# A two-helix minibinder on the surface of YwnA

Our starting design was a 67-residue minibinder, with two helices joined by a loop and both laid against the target. That target was YwnA, a putative HTH-type transcriptional regulator from Methanomassiliicoccales.

Here is the target sequence: MRIGSQYTVGIHTLLVVAFFDEDKITSEIVATSIGCNPVIVRNVFTKLSKANLLKPGMGKARTRLGRPADEITLYDVFAAVDADDADGIFRMYPVNTHCPVGSEIHDLLSSRFNIAVRSMMNQLSKTTIADLVSELPQEKRCLPEVLRH

And here is the starting binder: SYKNQLRFAIGMLKWLLKRFLRIAGDIIEAGIKQGDSAEEILERVKKLAKVYIQSMREVIEDFKAQQ

This is the structural model for those sequences.
Amino acid sequence: MRIGSQYTVGIHTLLVVAFFDEDKITSEIVATSIGCNPVIVRNVFTKLSKANLLKPGMGKARTRLGRPADEITLYDVFAAVDADDADGIFRMYPVNTHCPVGSEIHDLLSSRFNIAVRSMMNQLSKTTIADLVSELPQEKRCLPEVLRH
Amino acid sequence: SYKNQLRFAIGMLKWLLKRFLRIAGDIIEAGIKQGDSAEEILERVKKLAKVYIQSMREVIEDFKAQQ
């Protein structure tokens, strides 16, 4: 897995849903806004829903956030789209244990990788979806015609 | 807020556990395939465990400091 494969799609999805809160938001609308294949967005919808970050619309119910925007951090989005990737950001290999570099590298690098990952994720945990929505141009909260289906 | 901080701390602890198990599994597999003794393999797992225990301690302490 690489940072940003589905992560940016997840953030963009939540921002569209939160910002255009008076409109029916579909995966096709979000895909048009992102410039990606709707299948990618639908896969991300599933992951966000499983993590209680999104409640997809059904019948007359609109797609909406799964909890308040100030209770969804950028870390929460990362965790939702990457939930089961234990190889994560810094892939490690099995090594040759008869090499002194190979026999030491896992614990040698893990202490440093764990600090780096925690620092990055801690920084992301300080930004909420509410923060990002507040920085968007509030006078433009009407769904553009180009995004309507 | 408390809810956001709690989710982050728990999420990081879970991530550390999963990563520890993945790397420890690789250490065990590589050691067995390369003819290392059980003692050598388990000593490497123990060293890795100490790293991960310290990392988890830091997550818990950071969370407590925020309260």

Every structure here was computed, and so was every gain or loss in binding, with no measurement to confirm them.

The binder's first helix began beside the target's Glu71 and Asp76, set Phe8 and Met12 against the target's Met121, and ran on to the target loop around Thr97. The second helix came back along a helical stretch of the target, from Glu104 to Arg118. In each round, a script made one or two mutations in the best binder so far, which I'll call the template.

## The charged and polar contacts of both helices

Round 1 tried Arg7Lys, and it scored below the template. On the first helix, Arg7 had formed a salt bridge with the target's Asp76 and a hydrogen bond to its Glu71 backbone, while lying against its like-charged Arg67. With lysine, the binder could not be placed reliably. Positive charge alone was apparently insufficient, perhaps because arginine's broad guanidinium group can reach several partners at once.

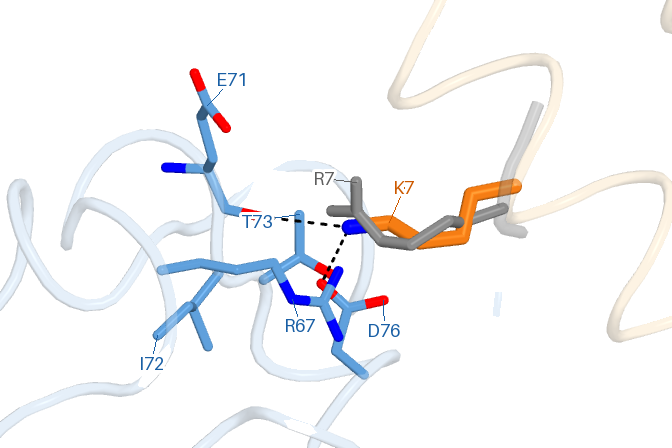
Arg7Lys is shown near the target's Arg67, Glu71 and Asp76, with the old side chain in gray, the new one in orange and target residues in blue. Throughout, dashed lines are the polar contacts of just the one model drawn; only those that persist from model to model count as bonds in the text.

Round 2 paired Arg22Lys with Glu58Asp and came out about level with the template, so neither was kept. Lys22, on the first helix, preserved the salt bridge to the target's Asp87, and Asp58, on the second, preserved the one to the target's Arg118. These charge pairs seemed to tolerate shorter side chains.

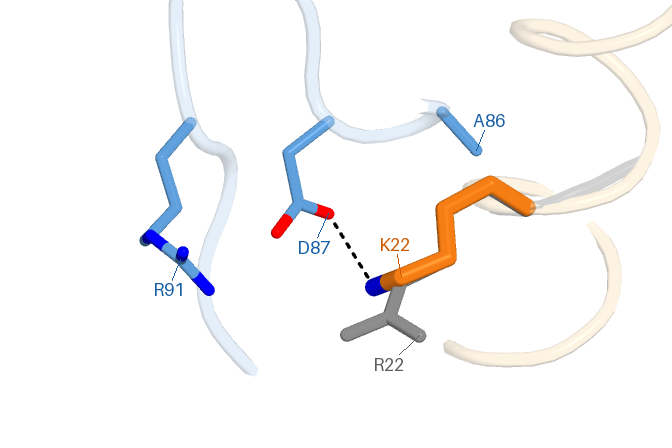
Arg22Lys is shown beside the target's Ala86, Asp87 and Arg91.

Ser55Gln, in round 3, made no real difference and was set aside. This second-helix serine had been hydrogen-bonded to the target's Asn114. Glutamine still rested against that residue but bonded to the target's Arg118 instead. With some neighboring contacts shifting too, it looked like an even trade.

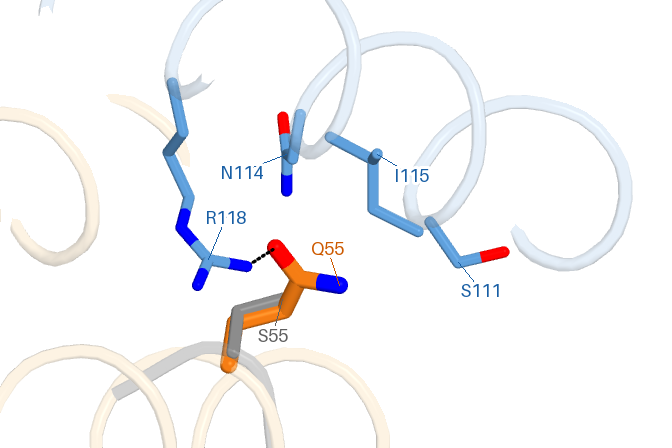
Ser55Gln is shown with the target's Ser111, Asn114, Ile115 and Arg118.

In round 4, Lys47Arg and Tyr52Phe together scored above the template. Both sat on the second helix. Arg47 retained lysine's salt bridges to the target's Glu104 and Asp107 and added a hydrogen bond to its Ser103 backbone. Phe52 lay against the target's Ser110 and Asn114, as tyrosine had. The added bond is a tempting explanation, but neither mutation was tested alone, so I can't divide the credit. Both went into the template.

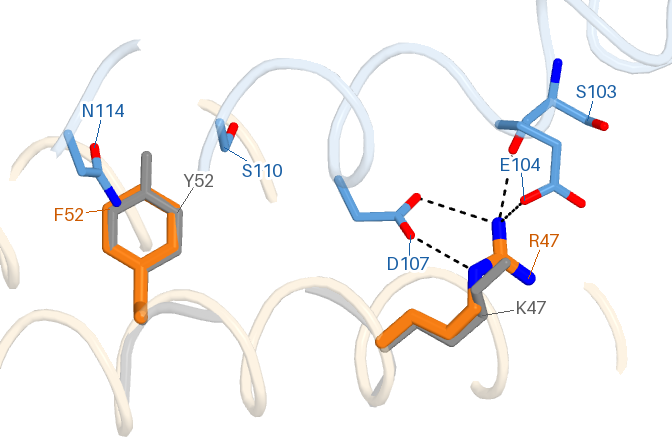
Lys47Arg and Tyr52Phe are shown along the target's Ser103, Glu104, Asp107, Ser110 and Asn114.

Round 5 brought Lys3Arg, which scored on a par with the new template and was not retained. Near the start of the first helix, either side chain made a salt bridge with the target's Glu71, so arginine seemed to offer little extra.

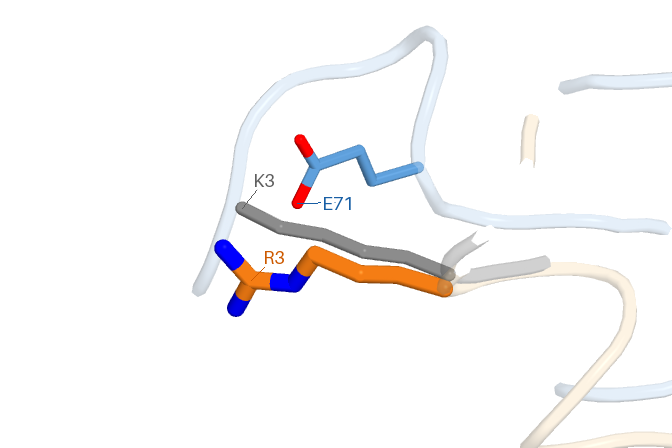
Lys3Arg is shown next to the target's Glu71.

With Arg7Tyr, round 6 scored below the template. The ring still leaned on the target's Arg67, but the salt bridge to its Asp76 and the hydrogen bond to its Glu71 backbone were gone. New bonds from the binder's backbone to the target's Tyr75 evidently did not compensate. Taken with the lysine result, this suggested that the site needed both arginine's charge and its shape.

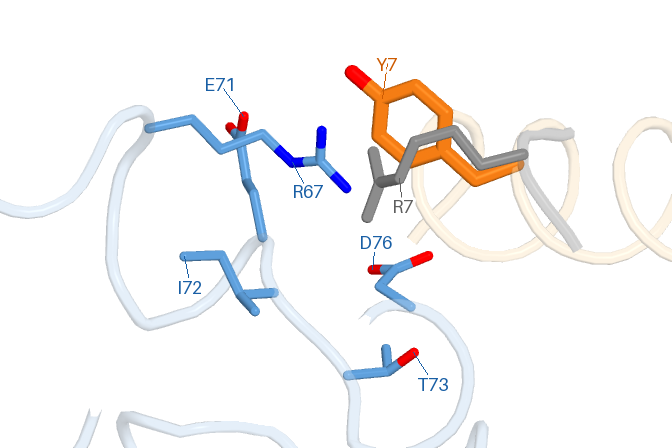
Arg7Tyr is shown among the target's Arg67, Glu71, Thr73 and Asp76.

Next came Arg47Leu, and this seventh round scored below the template. Leucine only grazed the target's Asp107, giving up the salt bridges to that residue and to the target's Glu104, along with the bond to its Ser103 backbone. A shorter, nonpolar side chain presumably had little to offer such an acidic patch.

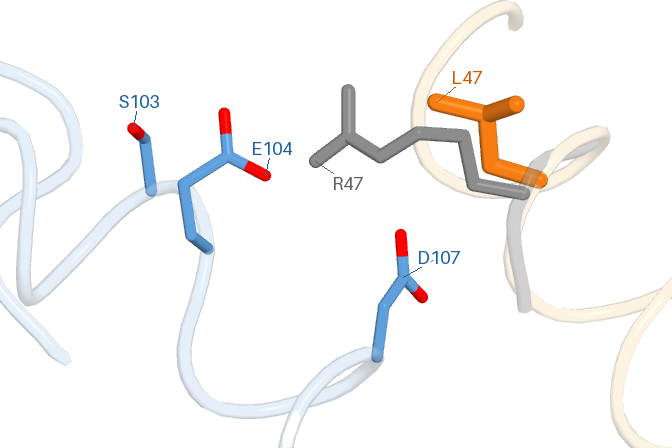
Arg47Leu is shown facing the target's Ser103, Glu104 and Asp107.

Round 8, Glu58Gln, roughly tied with the template, which stayed as it was. Glutamine gave up the salt bridge to the target's Arg118 but remained in contact with it. That charge appeared dispensable, possibly because the binder's Asp62 also paired with the same arginine.

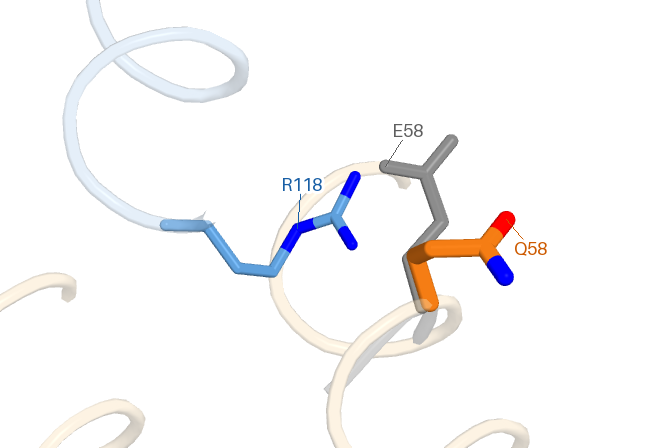
Glu58Gln is shown beside the target's Arg118.

## Around the target's Phe90 loop and Arg118 helix

Round 9 combined Arg19Val with Glu58Gln, and the pair scored below the template. From the first helix, Arg19 had made a salt bridge to the target's Asp87 and a hydrogen bond to its Phe90 backbone. The mutant gave no trustworthy bound arrangement to inspect. Since Glu58Gln alone had been neutral, the likely cause was valine, which is short and has no side-chain hydrogen bond donor.

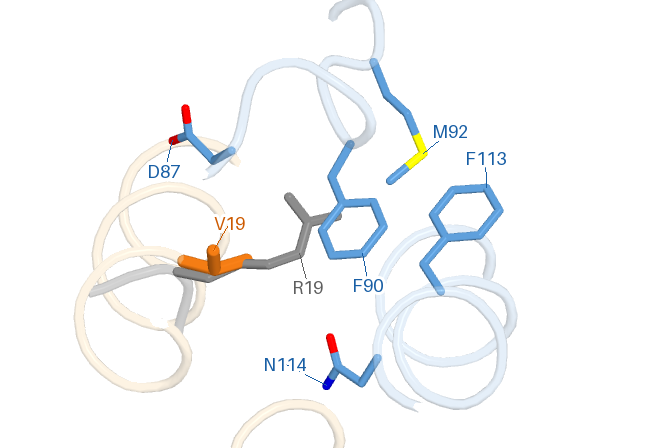
Arg19Val is shown with the target's Asp87, Phe90, Met92, Phe113 and Asn114.

Arg22Trp and Val51Tyr arrived together in round 10 and scored below the template. Tryptophan lost the salt bridge to the target's Asp87 and hardly met the surface. On the second helix, Val51 had fitted against the target's Asp107, Ser110 and Ser111, whereas tyrosine kept only the aspartate. The binder's Arg47 also lost its links to the target's Ser103 and Glu104. Lost charge, added bulk or both could have been responsible.

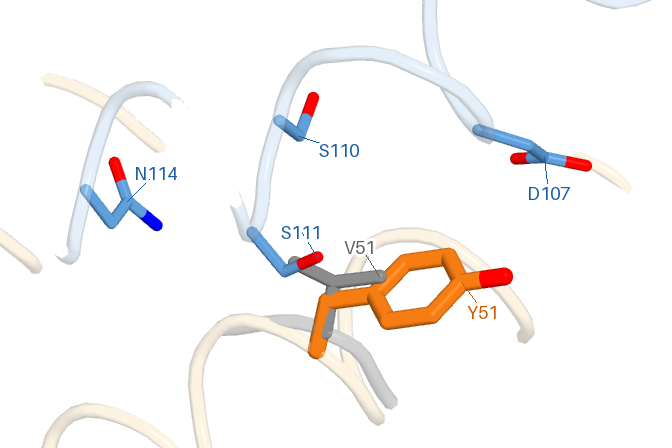
Val51Tyr is shown against the target's Asp107, Ser110, Ser111 and Asn114.

Round 11 tried Val59Gln, which scored above the template. Late in the second helix, valine had only brushed the target's Arg118. Glutamine lay against it and formed a hydrogen bond, plausibly because the longer side chain brought an amide oxygen within reach of the guanidinium group. Gln59 joined Arg47 and Phe52 in the template.

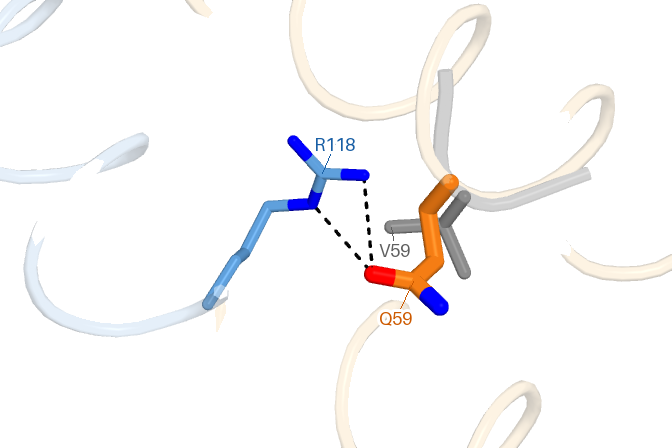
Val59Gln is shown next to the target's Arg118.

## Along the first helix

Gly11Tyr, the mutation of round 12, scored far below the template. Glycine had made only glancing contact with the target's Tyr75, while the new ring pressed against both that residue and the target's Ala79. Added contacts do not by themselves explain such a loss. My inference is that glycine let the helix approach closely, and that a large ring crowded the fit.

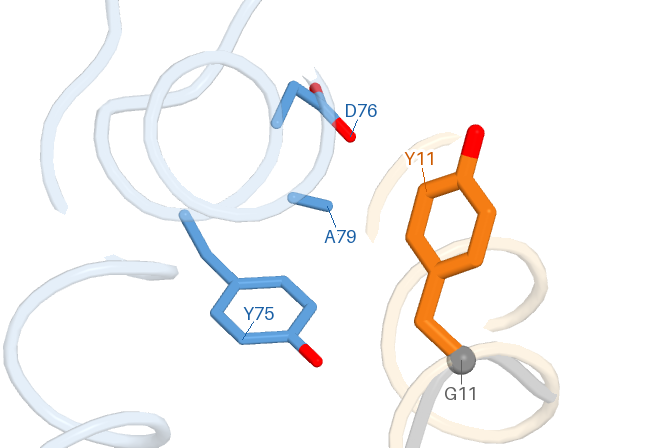
Gly11Tyr is shown near the target's Tyr75, Asp76 and Ala79.

In round 13, Leu16Val scored below the template. Leucine had rested on the target's Asn114, and valine held no lasting contact with the target. It was probably too short to span the gap, and its branching close to the backbone also suits a helix less well.

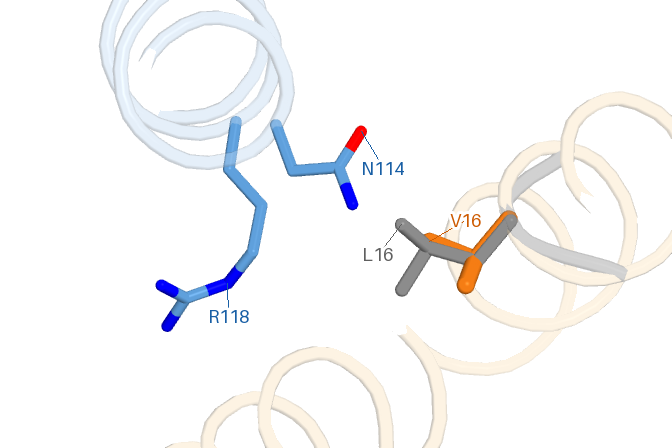
Leu16Val is shown with the target's Asn114 and Arg118.

Round 14 introduced Glu29Ala, and the result scored above the template. Neither residue had a persistent contact with the target, so the interface gave no explanation. Alanine favors helices, and removing a negative charge might have helped near a target surface with several acidic patches, but both ideas are conjecture. Ala29 was carried forward.

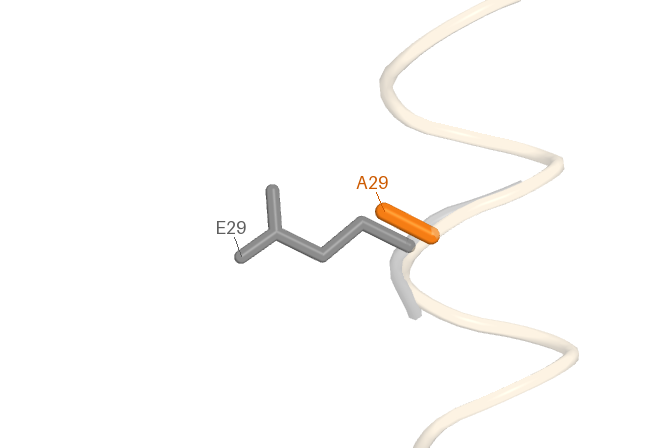
Glu29Ala is shown with no target residue close enough to be drawn.

## Near the target's Asn114 and the Glu71 and Phe90 loops

With Phe52Ile, round 15 scored far below the template. The phenylalanine ring had covered the target's Ser110 and Asn114, while isoleucine scarcely reached the asparagine. The binder's Leu48 and Val51 also lost contact with the target's Asp107. Tyrosine and phenylalanine had both fitted here, which suggested that the site called for a broad aromatic ring and that being hydrophobic was not enough.

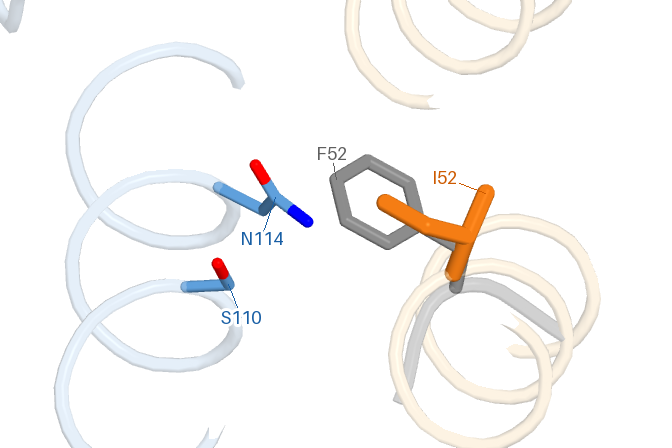
Phe52Ile is shown facing the target's Ser110 and Asn114.

Lys3Phe, in round 16, scored about even with the template and was not adopted. The salt bridge to the target's Glu71 disappeared, and phenylalanine found no stable partner. With lysine, arginine and phenylalanine all faring alike, this position seemed to contribute little.

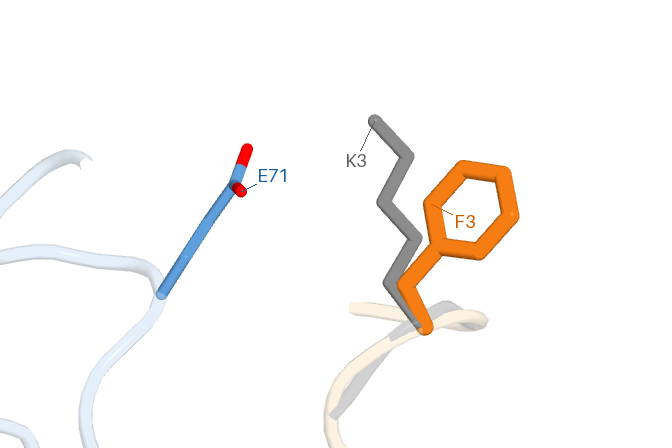
Lys3Phe is shown near the target's Glu71.

Round 17 tested Arg19Leu, which scored below the template. In this template, Arg19 had donated hydrogen bonds to the target's backbone at Ala86 and Phe90. Leucine could make neither and merely skimmed the target's Ala86 and Asn114. Salt bridges from the binder's Lys18 to the target's Asp84, and from the binder's Arg47 to the target's Glu104, were lost as well. As with valine, a nonpolar side chain seemed a poor substitute for a long hydrogen bond donor.

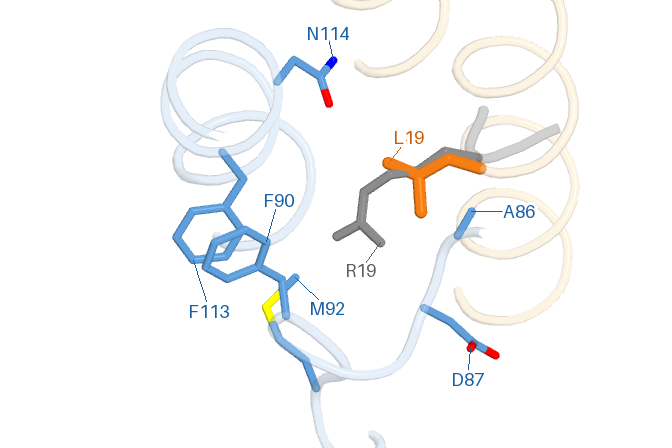
Arg19Leu is shown among the target's Ala86, Asp87, Phe90 and Asn114.

## The interface as a whole

The best design was the template from round 14, carrying Glu29Ala, Lys47Arg, Tyr52Phe and Val59Gln. In predicted binding it scored far above the start, and its interface was modelled with confidence.

Here is its sequence: SYKNQLRFAIGMLKWLLKRFLRIAGDIIAAGIKQGDSAEEILERVKRLAKVFIQSMREQIEDFKAQQ

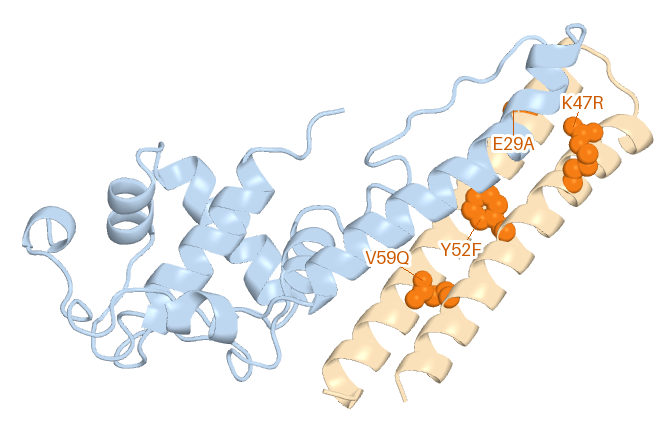
The whole final complex is shown with the target in pale blue, the binder in pale orange and the side chains that differ from the start as orange spheres.

So what did this target want from a binder? The predictions favored arginine at binder positions 7, 19 and 47, where it could hydrogen-bond to the target's backbone in acidic surroundings. Against the target's Asn114, they favored an aromatic ring at binder position 52 and leucine's reach at 16. They also preferred glutamine to valine at 59, facing the target's Arg118, and alanine to glutamate at 29, away from the interface. The binder's Phe8, Met12 and Trp15 supplied nonpolar packing, and its Gln34 and Asp36 bonded to the target's Thr97 loop, but none of these was mutated, so their importance went untested.

Binder positions 3, 55 and 58 tolerated the replacements tried, even when that cost a salt bridge at 3 or 58. The predictions argued against replacing the arginines at 7, 19 and 47 with uncharged side chains, or even with lysine at 7, and against shortening Leu16 or putting large rings at 22 and 51 together. They argued most strongly against filling the space at Gly11 with a bulky residue and against taking the ring away from position 52.